Q: The target is a bacterial DUF4440 domain-containing protein: MNDLDLIERDRLRALVEADVDRAARLHADDFQLITPSGRVFSKEGYLEAVRSGDIDYALWDPGEIVVRSYGDVAVIRYPSEIAFTVGGTRTPRGRYWHTDLYERHDGRWQVVWSQATGIER

The starting design is a 71-residue minibinder: MDIEFSPGMTELEIIEKALEAAEEAEDPDDIFFIYKKAARALGNKEVTSYLGVNDPELLIKALRTFKKELQ

Computed backbone of the complex, before any changes:
Amino acid sequence: MNDLDLIERDRLRALVEADVDRAARLHADDFQLITPSGRVFSKEGYLEAVRSGDIDYALWDPGEIVVRSYGDVAVIRYPSEIAFTVGGTRTPRGRYWHTDLYERHDGRWQVVWSQATGIER
Amino acid sequence: MDIEFSPGMTELEIIEKALEAAEEAEDPDDIFFIYKKAARALGNKEVTSYLGVNDPELLIKALRTFKKELQ
Repeated sequence: MNDLDLIERDRLRALVEADVDRAARLHADDFQLITPSGRVFSKEGYLEAVRSGDIDYALWDPGEIVVRSYGDVAVIRYPSEIAFTVGGTRTPRGRYWHTDLYERHDGRWQVVWSQATGIER
Repeated sequence: MDIEFSPGMTELEIIEKALEAAEEAEDPDDIFFIYKKAARALGNKEVTSYLGVNDPELLIKALRTFKKELQ
């Protein structure tokens, strides 16, 4: 029963729903995403892409989420299946490993770094 | 399969169009995108609660249930 398991699942749901107000509360202001291709997104850039539909998640299905907690810092790792489009172009359904760094401030956990690695066949 | 909904469509029309597209989809993964577009056009909590469910058959069944409720 780990808070971060539930928080990450809520974050993914917000992204699939394109609920950017909810997502904004779950991402730190200095958040960065590193994509499998090595692109870097800021919080503002990422959530604008989600809001506009430039990144459109239709499915983000996480597997088991493993958590390592160190006080107000935590790292999570999990595999997932994602179906999404980028710029209107359909990306084949893919599998990814995710490593996310979370920080807790004033009782709130927010993701600070997210990095995804494609799972090869 | 691109699906579009006009501003004047009723909820029933949106669901019927989504169901037709989903039932005709050759790639089951298209159903996730079809469902999301319909859910955003309908804008209600019950429909939205199924977003992200990794079960295309369940999504179709949900649409059928919503259709029946509107008739």

What does the site look like?

A: The target's strands present D56, A58, L59, D61, A83, F84 and R90, with R93 on a loop and R13, V16 and E17 in a helix. All structures and binding outcomes here are computed, not measured. Each variant mutates the template, meaning the best binder so far.

Q: In the binder's loops, D27 forms a salt bridge with target R90, L51 rests on E17, and G52 grazes V16, A58 and L59. Would D27N/L51V/G52A lose grip?

A: Yes, its predicted grip loosens. N27 loses the bridge, while V51 and A52 only brush the target. Any of the three could be responsible.

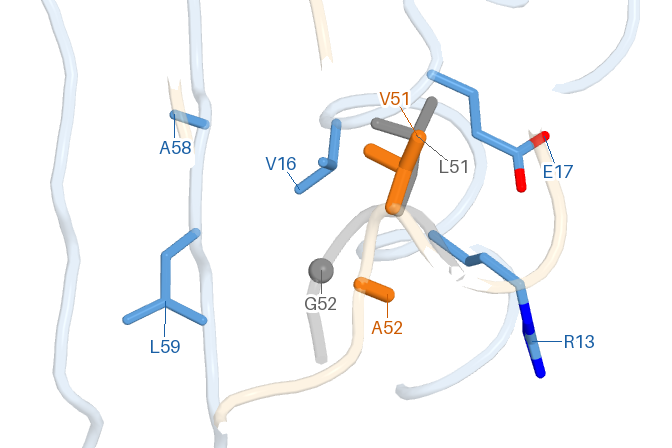
G52A and L51V near target V16, E17 and L59, with old side chains gray, new ones orange and target residues blue. In every panel, a dashed line is a polar contact in that particular model; the text follows the consensus of the predictions, so the two can differ.

Q: Loop residue N54 lies against target L59 and hydrogen-bonds to D61, E81 and R93. Is N54S likely to strengthen binding?

A: No, it is predicted to weaken it. Serine keeps only a contact with D61, probably being too short for those bonds.

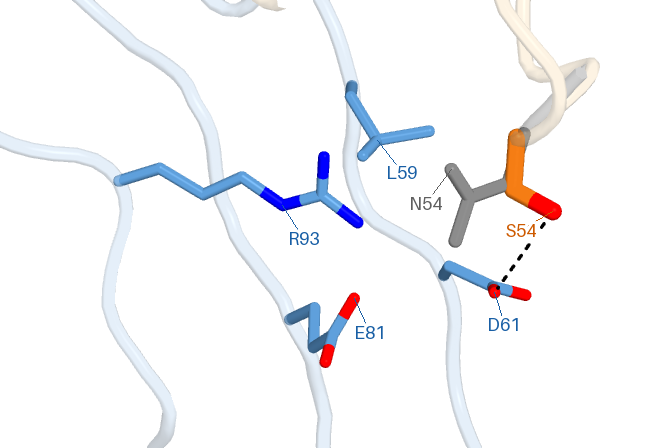
N54S beside target L59, D61, E81 and R93.

Q: On helix 2, D29 and D30 pair with target R93 and R90, while L51 meets E17. Does D29L/D30N/L51F raise, lower or preserve binding?

A: It lowers predicted binding sharply. F51 still meets E17 and N30 hydrogen-bonds to R90, but both salt bridges disappear, a plausible cost beside two arginines.

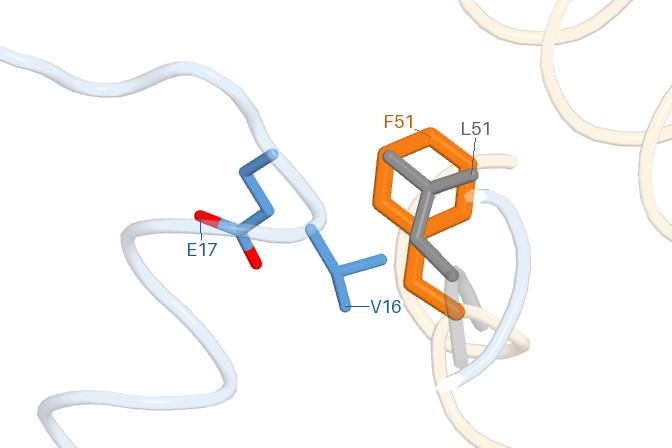
L51F beside target V16 and E17.

Q: F32 on helix 2 covers target A58 and L59, and T48 on helix 3 joins L51 against E17. If I introduce F32L/T48S/L51M, does binding go down?

A: No, predicted binding goes up, and this becomes the template. L32 keeps L59, M51 keeps E17, and S48 only skims it. These sparser contacts don't explain the gain.

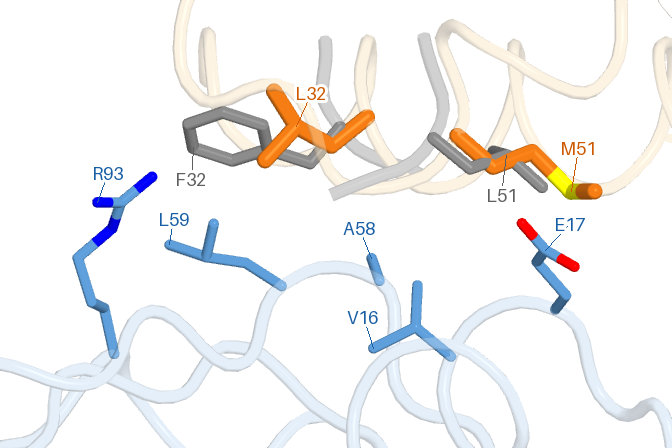
F32L and L51M with target E17, A58 and L59.

Q: D27 still pairs with target R90, and S48 skims E17. Does D27N/S48Q make the binder stickier?

A: No, less sticky in the model. Neither new amide holds a steady contact, and losing the charge near R90 may contribute.

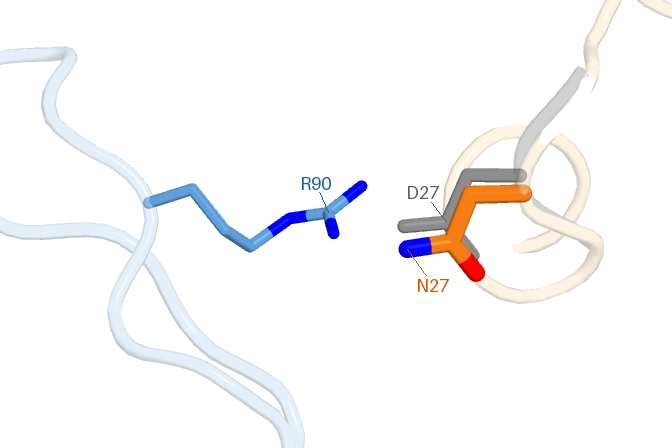
D27N beside target R90.

Q: D27E/M51H changes that same partner of R90 and the methionine against target E17. Tell me plainly, does it help or harm?

A: It harms predicted binding badly. E27 loses the bridge despite keeping its charge, so length may matter. H51 stays on E17, while binder R40 shifts from E17's backbone to that of target R51.

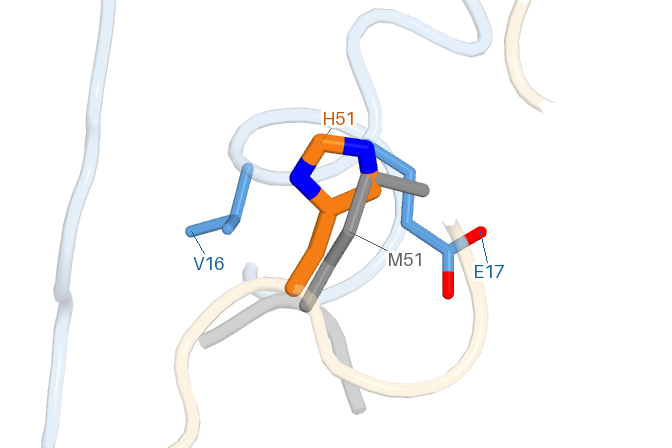
M51H near target V16 and E17.

Q: D29 pairs with target R93, and F33 on helix 2 nestles among D56, A58, A83, F84, T85 and R90. Would D29N/F33M lose grip?

A: Yes, its modelled grip loosens greatly, and no reliable bound arrangement emerges. Losing both a charge and a well-surrounded ring may remove too much support.

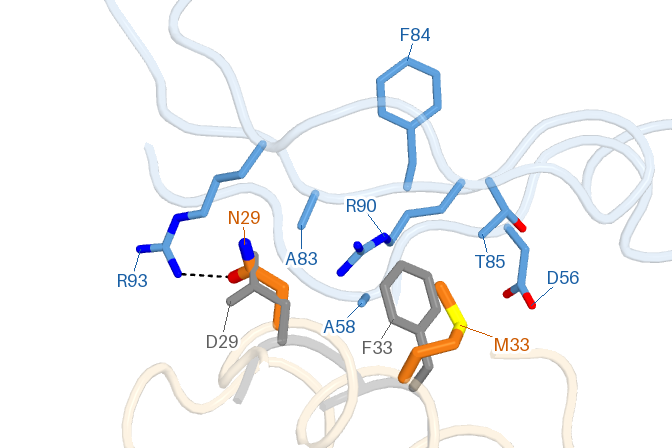
F33M and D29N with target A58, F84, R90 and R93.

Q: N54 now touches target L59 and hydrogen-bonds to R93. Is N54R likely to strengthen binding?

A: No, weaker binding is expected. Arginine gains salt bridges to D61 and E81 but brings positive charge close to R93, which may outweigh them.

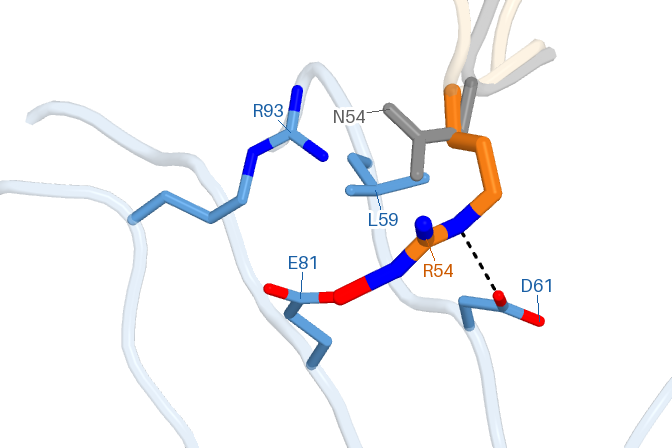
N54R among target L59, D61, E81 and R93.

Q: M51 leans on target E17, while V53 in the same loop has no lasting contact. Does M51A/V53I raise, lower or preserve binding?

A: It raises predicted binding and is carried forward. A51's backbone hydrogen-bonds to target R13, and I53 still has no steady partner. Binder D27 lets go of R90, and binder R40 leaves E17. A smaller side chain may let the loop settle differently, though neither mutation is tested alone.

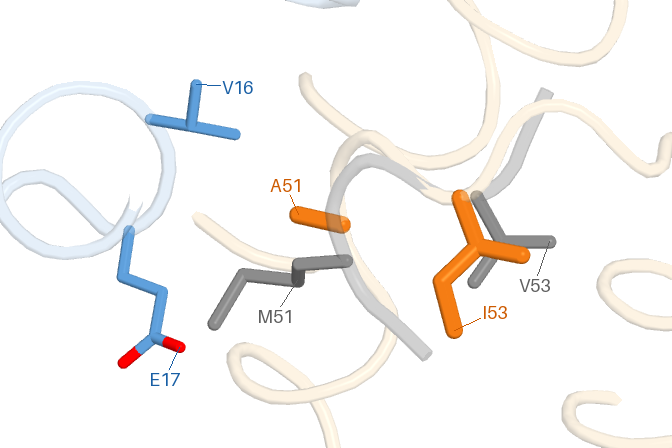
M51A and V53I with target V16 and E17.

Q: S48 grazes target R13 and E17, and A51 has that backbone bond. If I introduce S48T/A51L, does binding go down?

A: Yes, computed binding drops steeply. Both restored residues press on E17, and position 51 loses its bond to R13. This is the starting design plus V53I, suggesting that isoleucine alone cannot explain the progress.

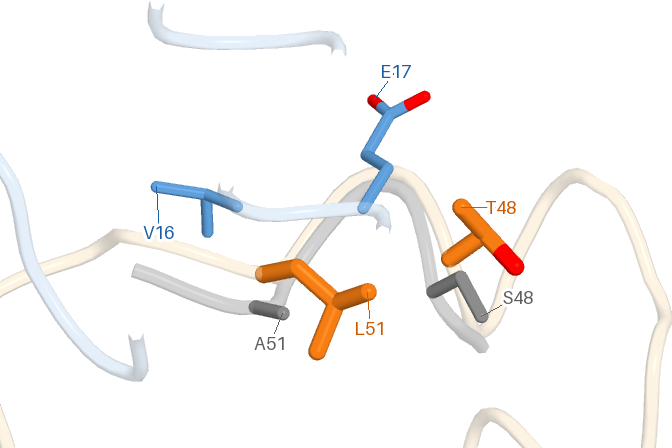
A51L and S48T near target V16 and E17.

Q: F33 sits against target A58, A83, F84, T85 and R90. Does F33N make the binder stickier?

A: No, it is predicted to be far less sticky, with no dependable placement on the target. A small polar amide probably cannot fill the largely nonpolar space the ring occupies.

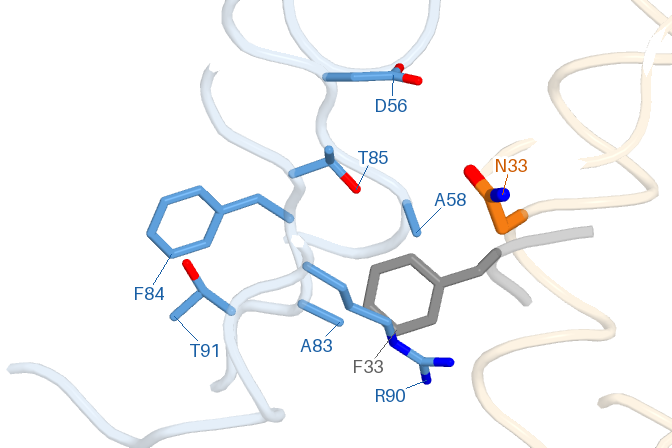
F33N among target A58, A83, F84, T85 and R90.

Q: K36 on helix 2 pairs with target D56 and bonds to the backbones of V16 and Y57. On helix 3, S49's backbone bonds to R13. Does K36D/S49Y help or harm?

A: It harms predicted binding severely, leaving the complex uncertain. Aspartate would likely repel D56 and cannot donate lysine's hydrogen bonds, although the tyrosine may also contribute.

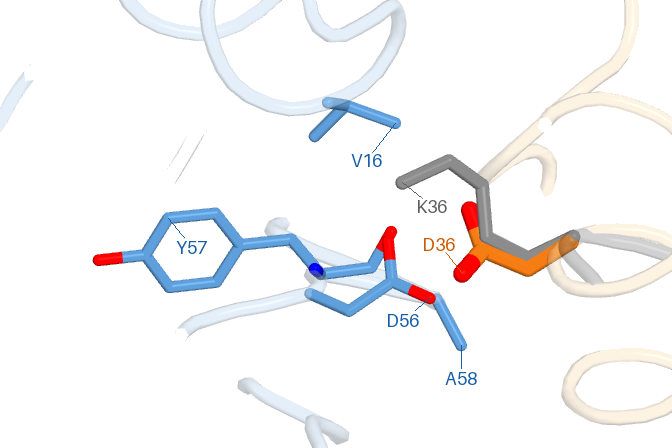
K36D, laid onto the earlier design's pose, with target V16, D56, Y57 and A58.

Q: D2, near the binder's N-terminus, brushes target R90, and D30 forms a salt bridge with it. Would D2W/D30W lose grip?

A: Yes, a much looser grip is expected. W2 reaches target T85 and G88, and W30 lies against R90, but the added packing apparently cannot replace the acids.

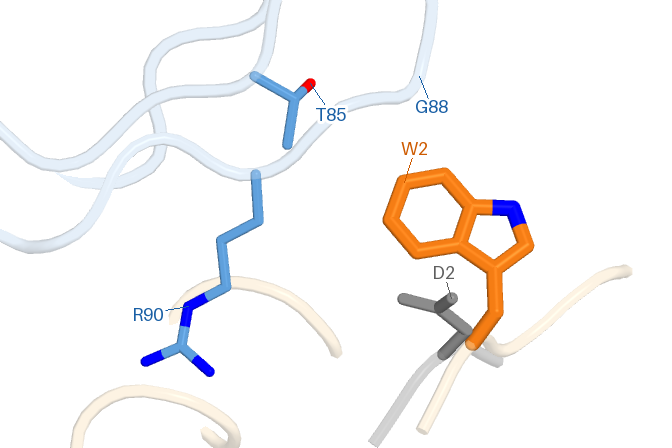
D2W near target T85, G88 and R90.

Q: L32 touches target L59. R40, also on helix 2, now pairs with target D56, touches G53 and bonds to the backbones of V50 and R51. Is L32R/R40S likely to strengthen binding?

A: No, predicted binding is far weaker, with no trustworthy docking. Plausibly, charge suits the L59 patch poorly and serine cannot reach R40's partners.

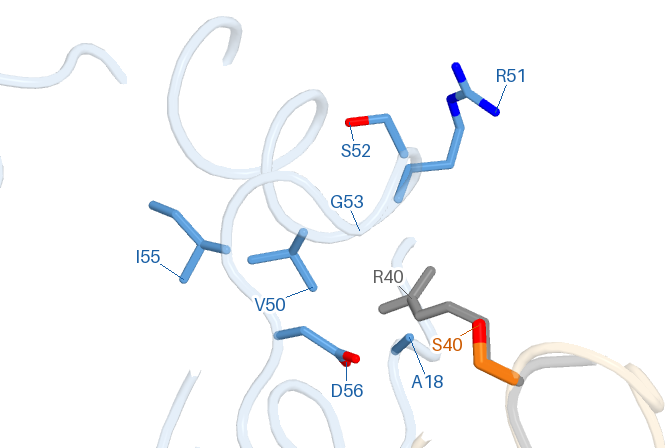
R40S, laid onto the earlier design's pose, with target V50, R51, G53 and D56.

Q: Does L32F alone, replacing the leucine against target L59, raise, lower or preserve binding?

A: It raises predicted binding and joins the template. The ring covers both A58 and L59, and binder N54 regains its bond to D61. Broader coverage probably helps, so the earlier gain may have come despite F32L.

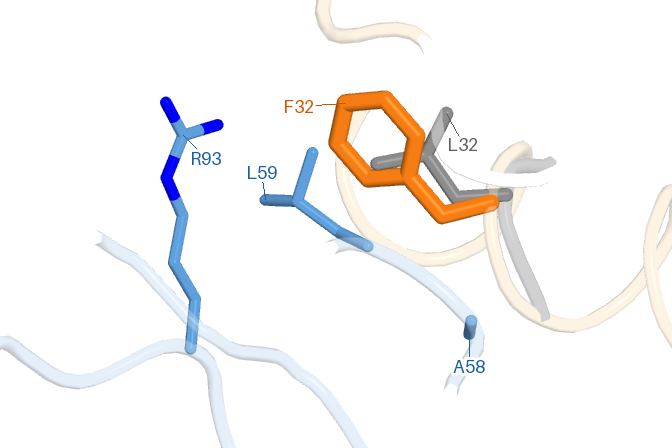
L32F with target A58, L59 and R93.

Q: S48 now rests on target E17. If I introduce S48K, does binding go down?

A: Yes, it falls sharply in the model. Lysine only grazes R13 and E17, forming no salt bridge, and binder K36 loses some packing. Its length, or its charge near R13, may be the trouble.

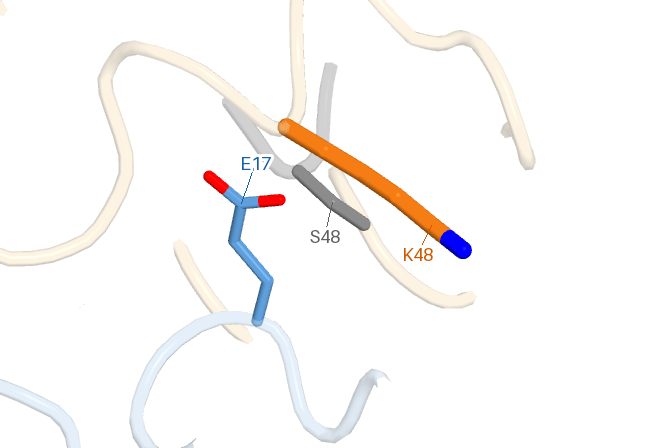
S48K beside target E17.

Q: F32 covers target A58 and L59, and N54 bonds to D61 and R93. Does F32H/N54Q make the binder stickier?

A: No, less sticky by prediction. H32 keeps both neighbours, but Q54 bonds to target W60's backbone instead. Binder S49, A51 and G52 lose their backbone bonds to the target, suggesting a displaced loop.

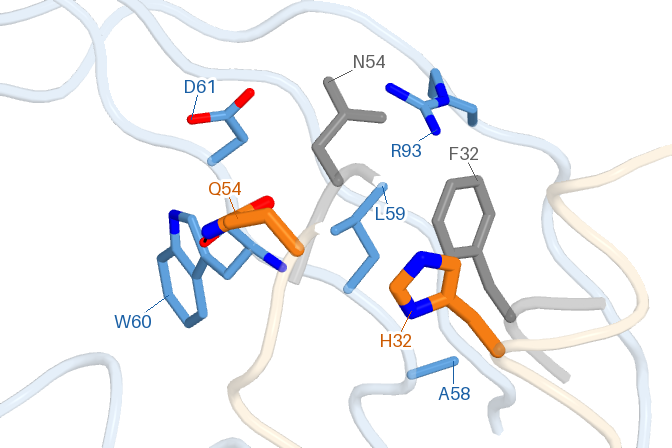
N54Q and F32H with target A58, L59, W60 and D61.

Q: K36 and R40 both pair with target D56 and bond to the target's backbone. Does K36R/R40A help or harm?

A: It harms predicted binding. R36 keeps D56 and V16 but loses the bond to Y57, while A40 holds nothing steadily. Either loss could account for it.

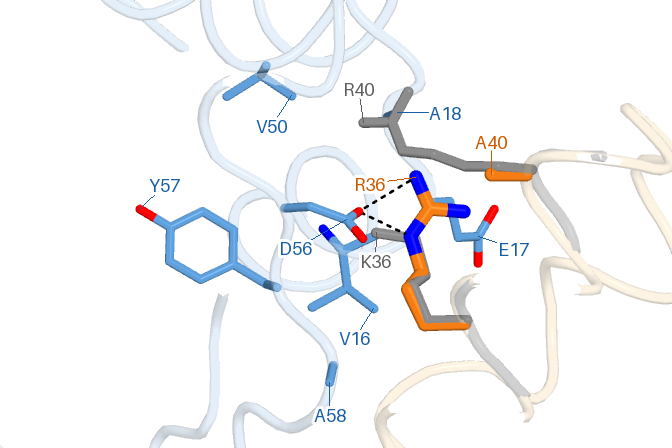
K36R and R40A near target V16, V50, D56 and Y57.

Q: F32 lies on target A58 and L59, Y50 on helix 3 brushes R13, and A51's backbone bonds to R13. Would F32D/Y50L/A51I lose grip?

A: Yes, its predicted grip loosens greatly, with no credible bound structure. Charge on a nonpolar patch and bulk at 51 are both suspects.

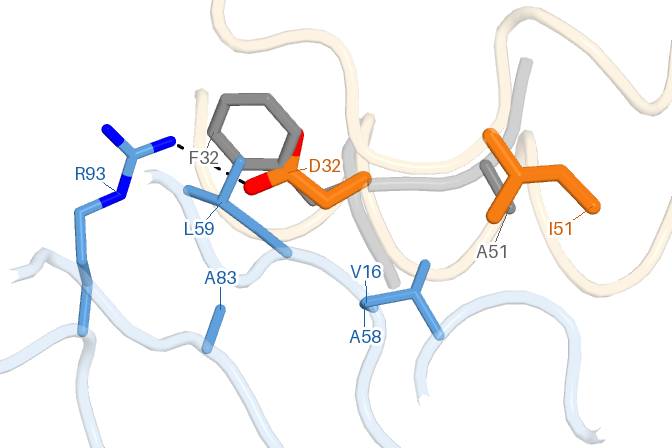
F32D and A51I with target V16, A58 and L59.

Q: Which design comes out best?

A: The one carrying T48S/L51A/V53I relative to the start. It is predicted to bind far better, with a confidently modelled interface: MDIEFSPGMTELEIIEKALEAAEEAEDPDDIFFIYKKAARALGNKEVSSYAGINDPELLIKALRTFKKELQ

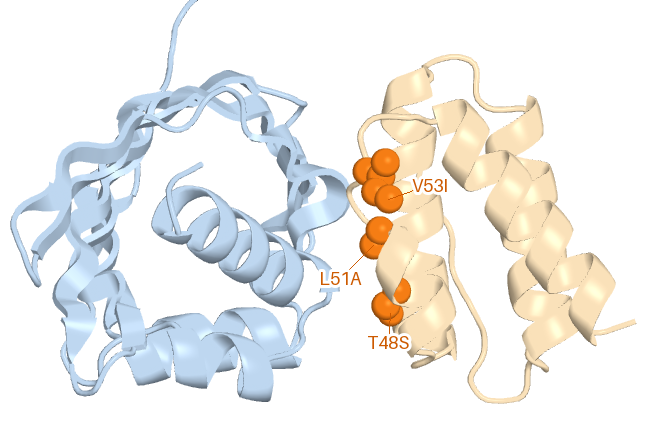
The whole final complex, with the target pale blue, the binder pale orange and side chains that differ from the start as orange spheres.

Q: What does this target want from a binder?

A: The predictions favor phenylalanines at binder positions 32 and 33, covering target A58, L59, A83 and F84. Single mutations support both. Complementary charges flank the rings, with D29 and D30 facing target R93 and R90, and K36 and R40 reaching target D56 and nearby backbone, though that evidence comes from combined mutations.

They also favor small residues at 48 and 51, where the binder's backbone bonds to target R13 and A58, and asparagine at 54 between target D61 and R93. They argue against adding bulk at 48 or 51, making the rings polar, or removing the flanking charges. Extra contacts are no guarantee, since both the tryptophans' packing and R54's salt bridges come with weaker predicted binding.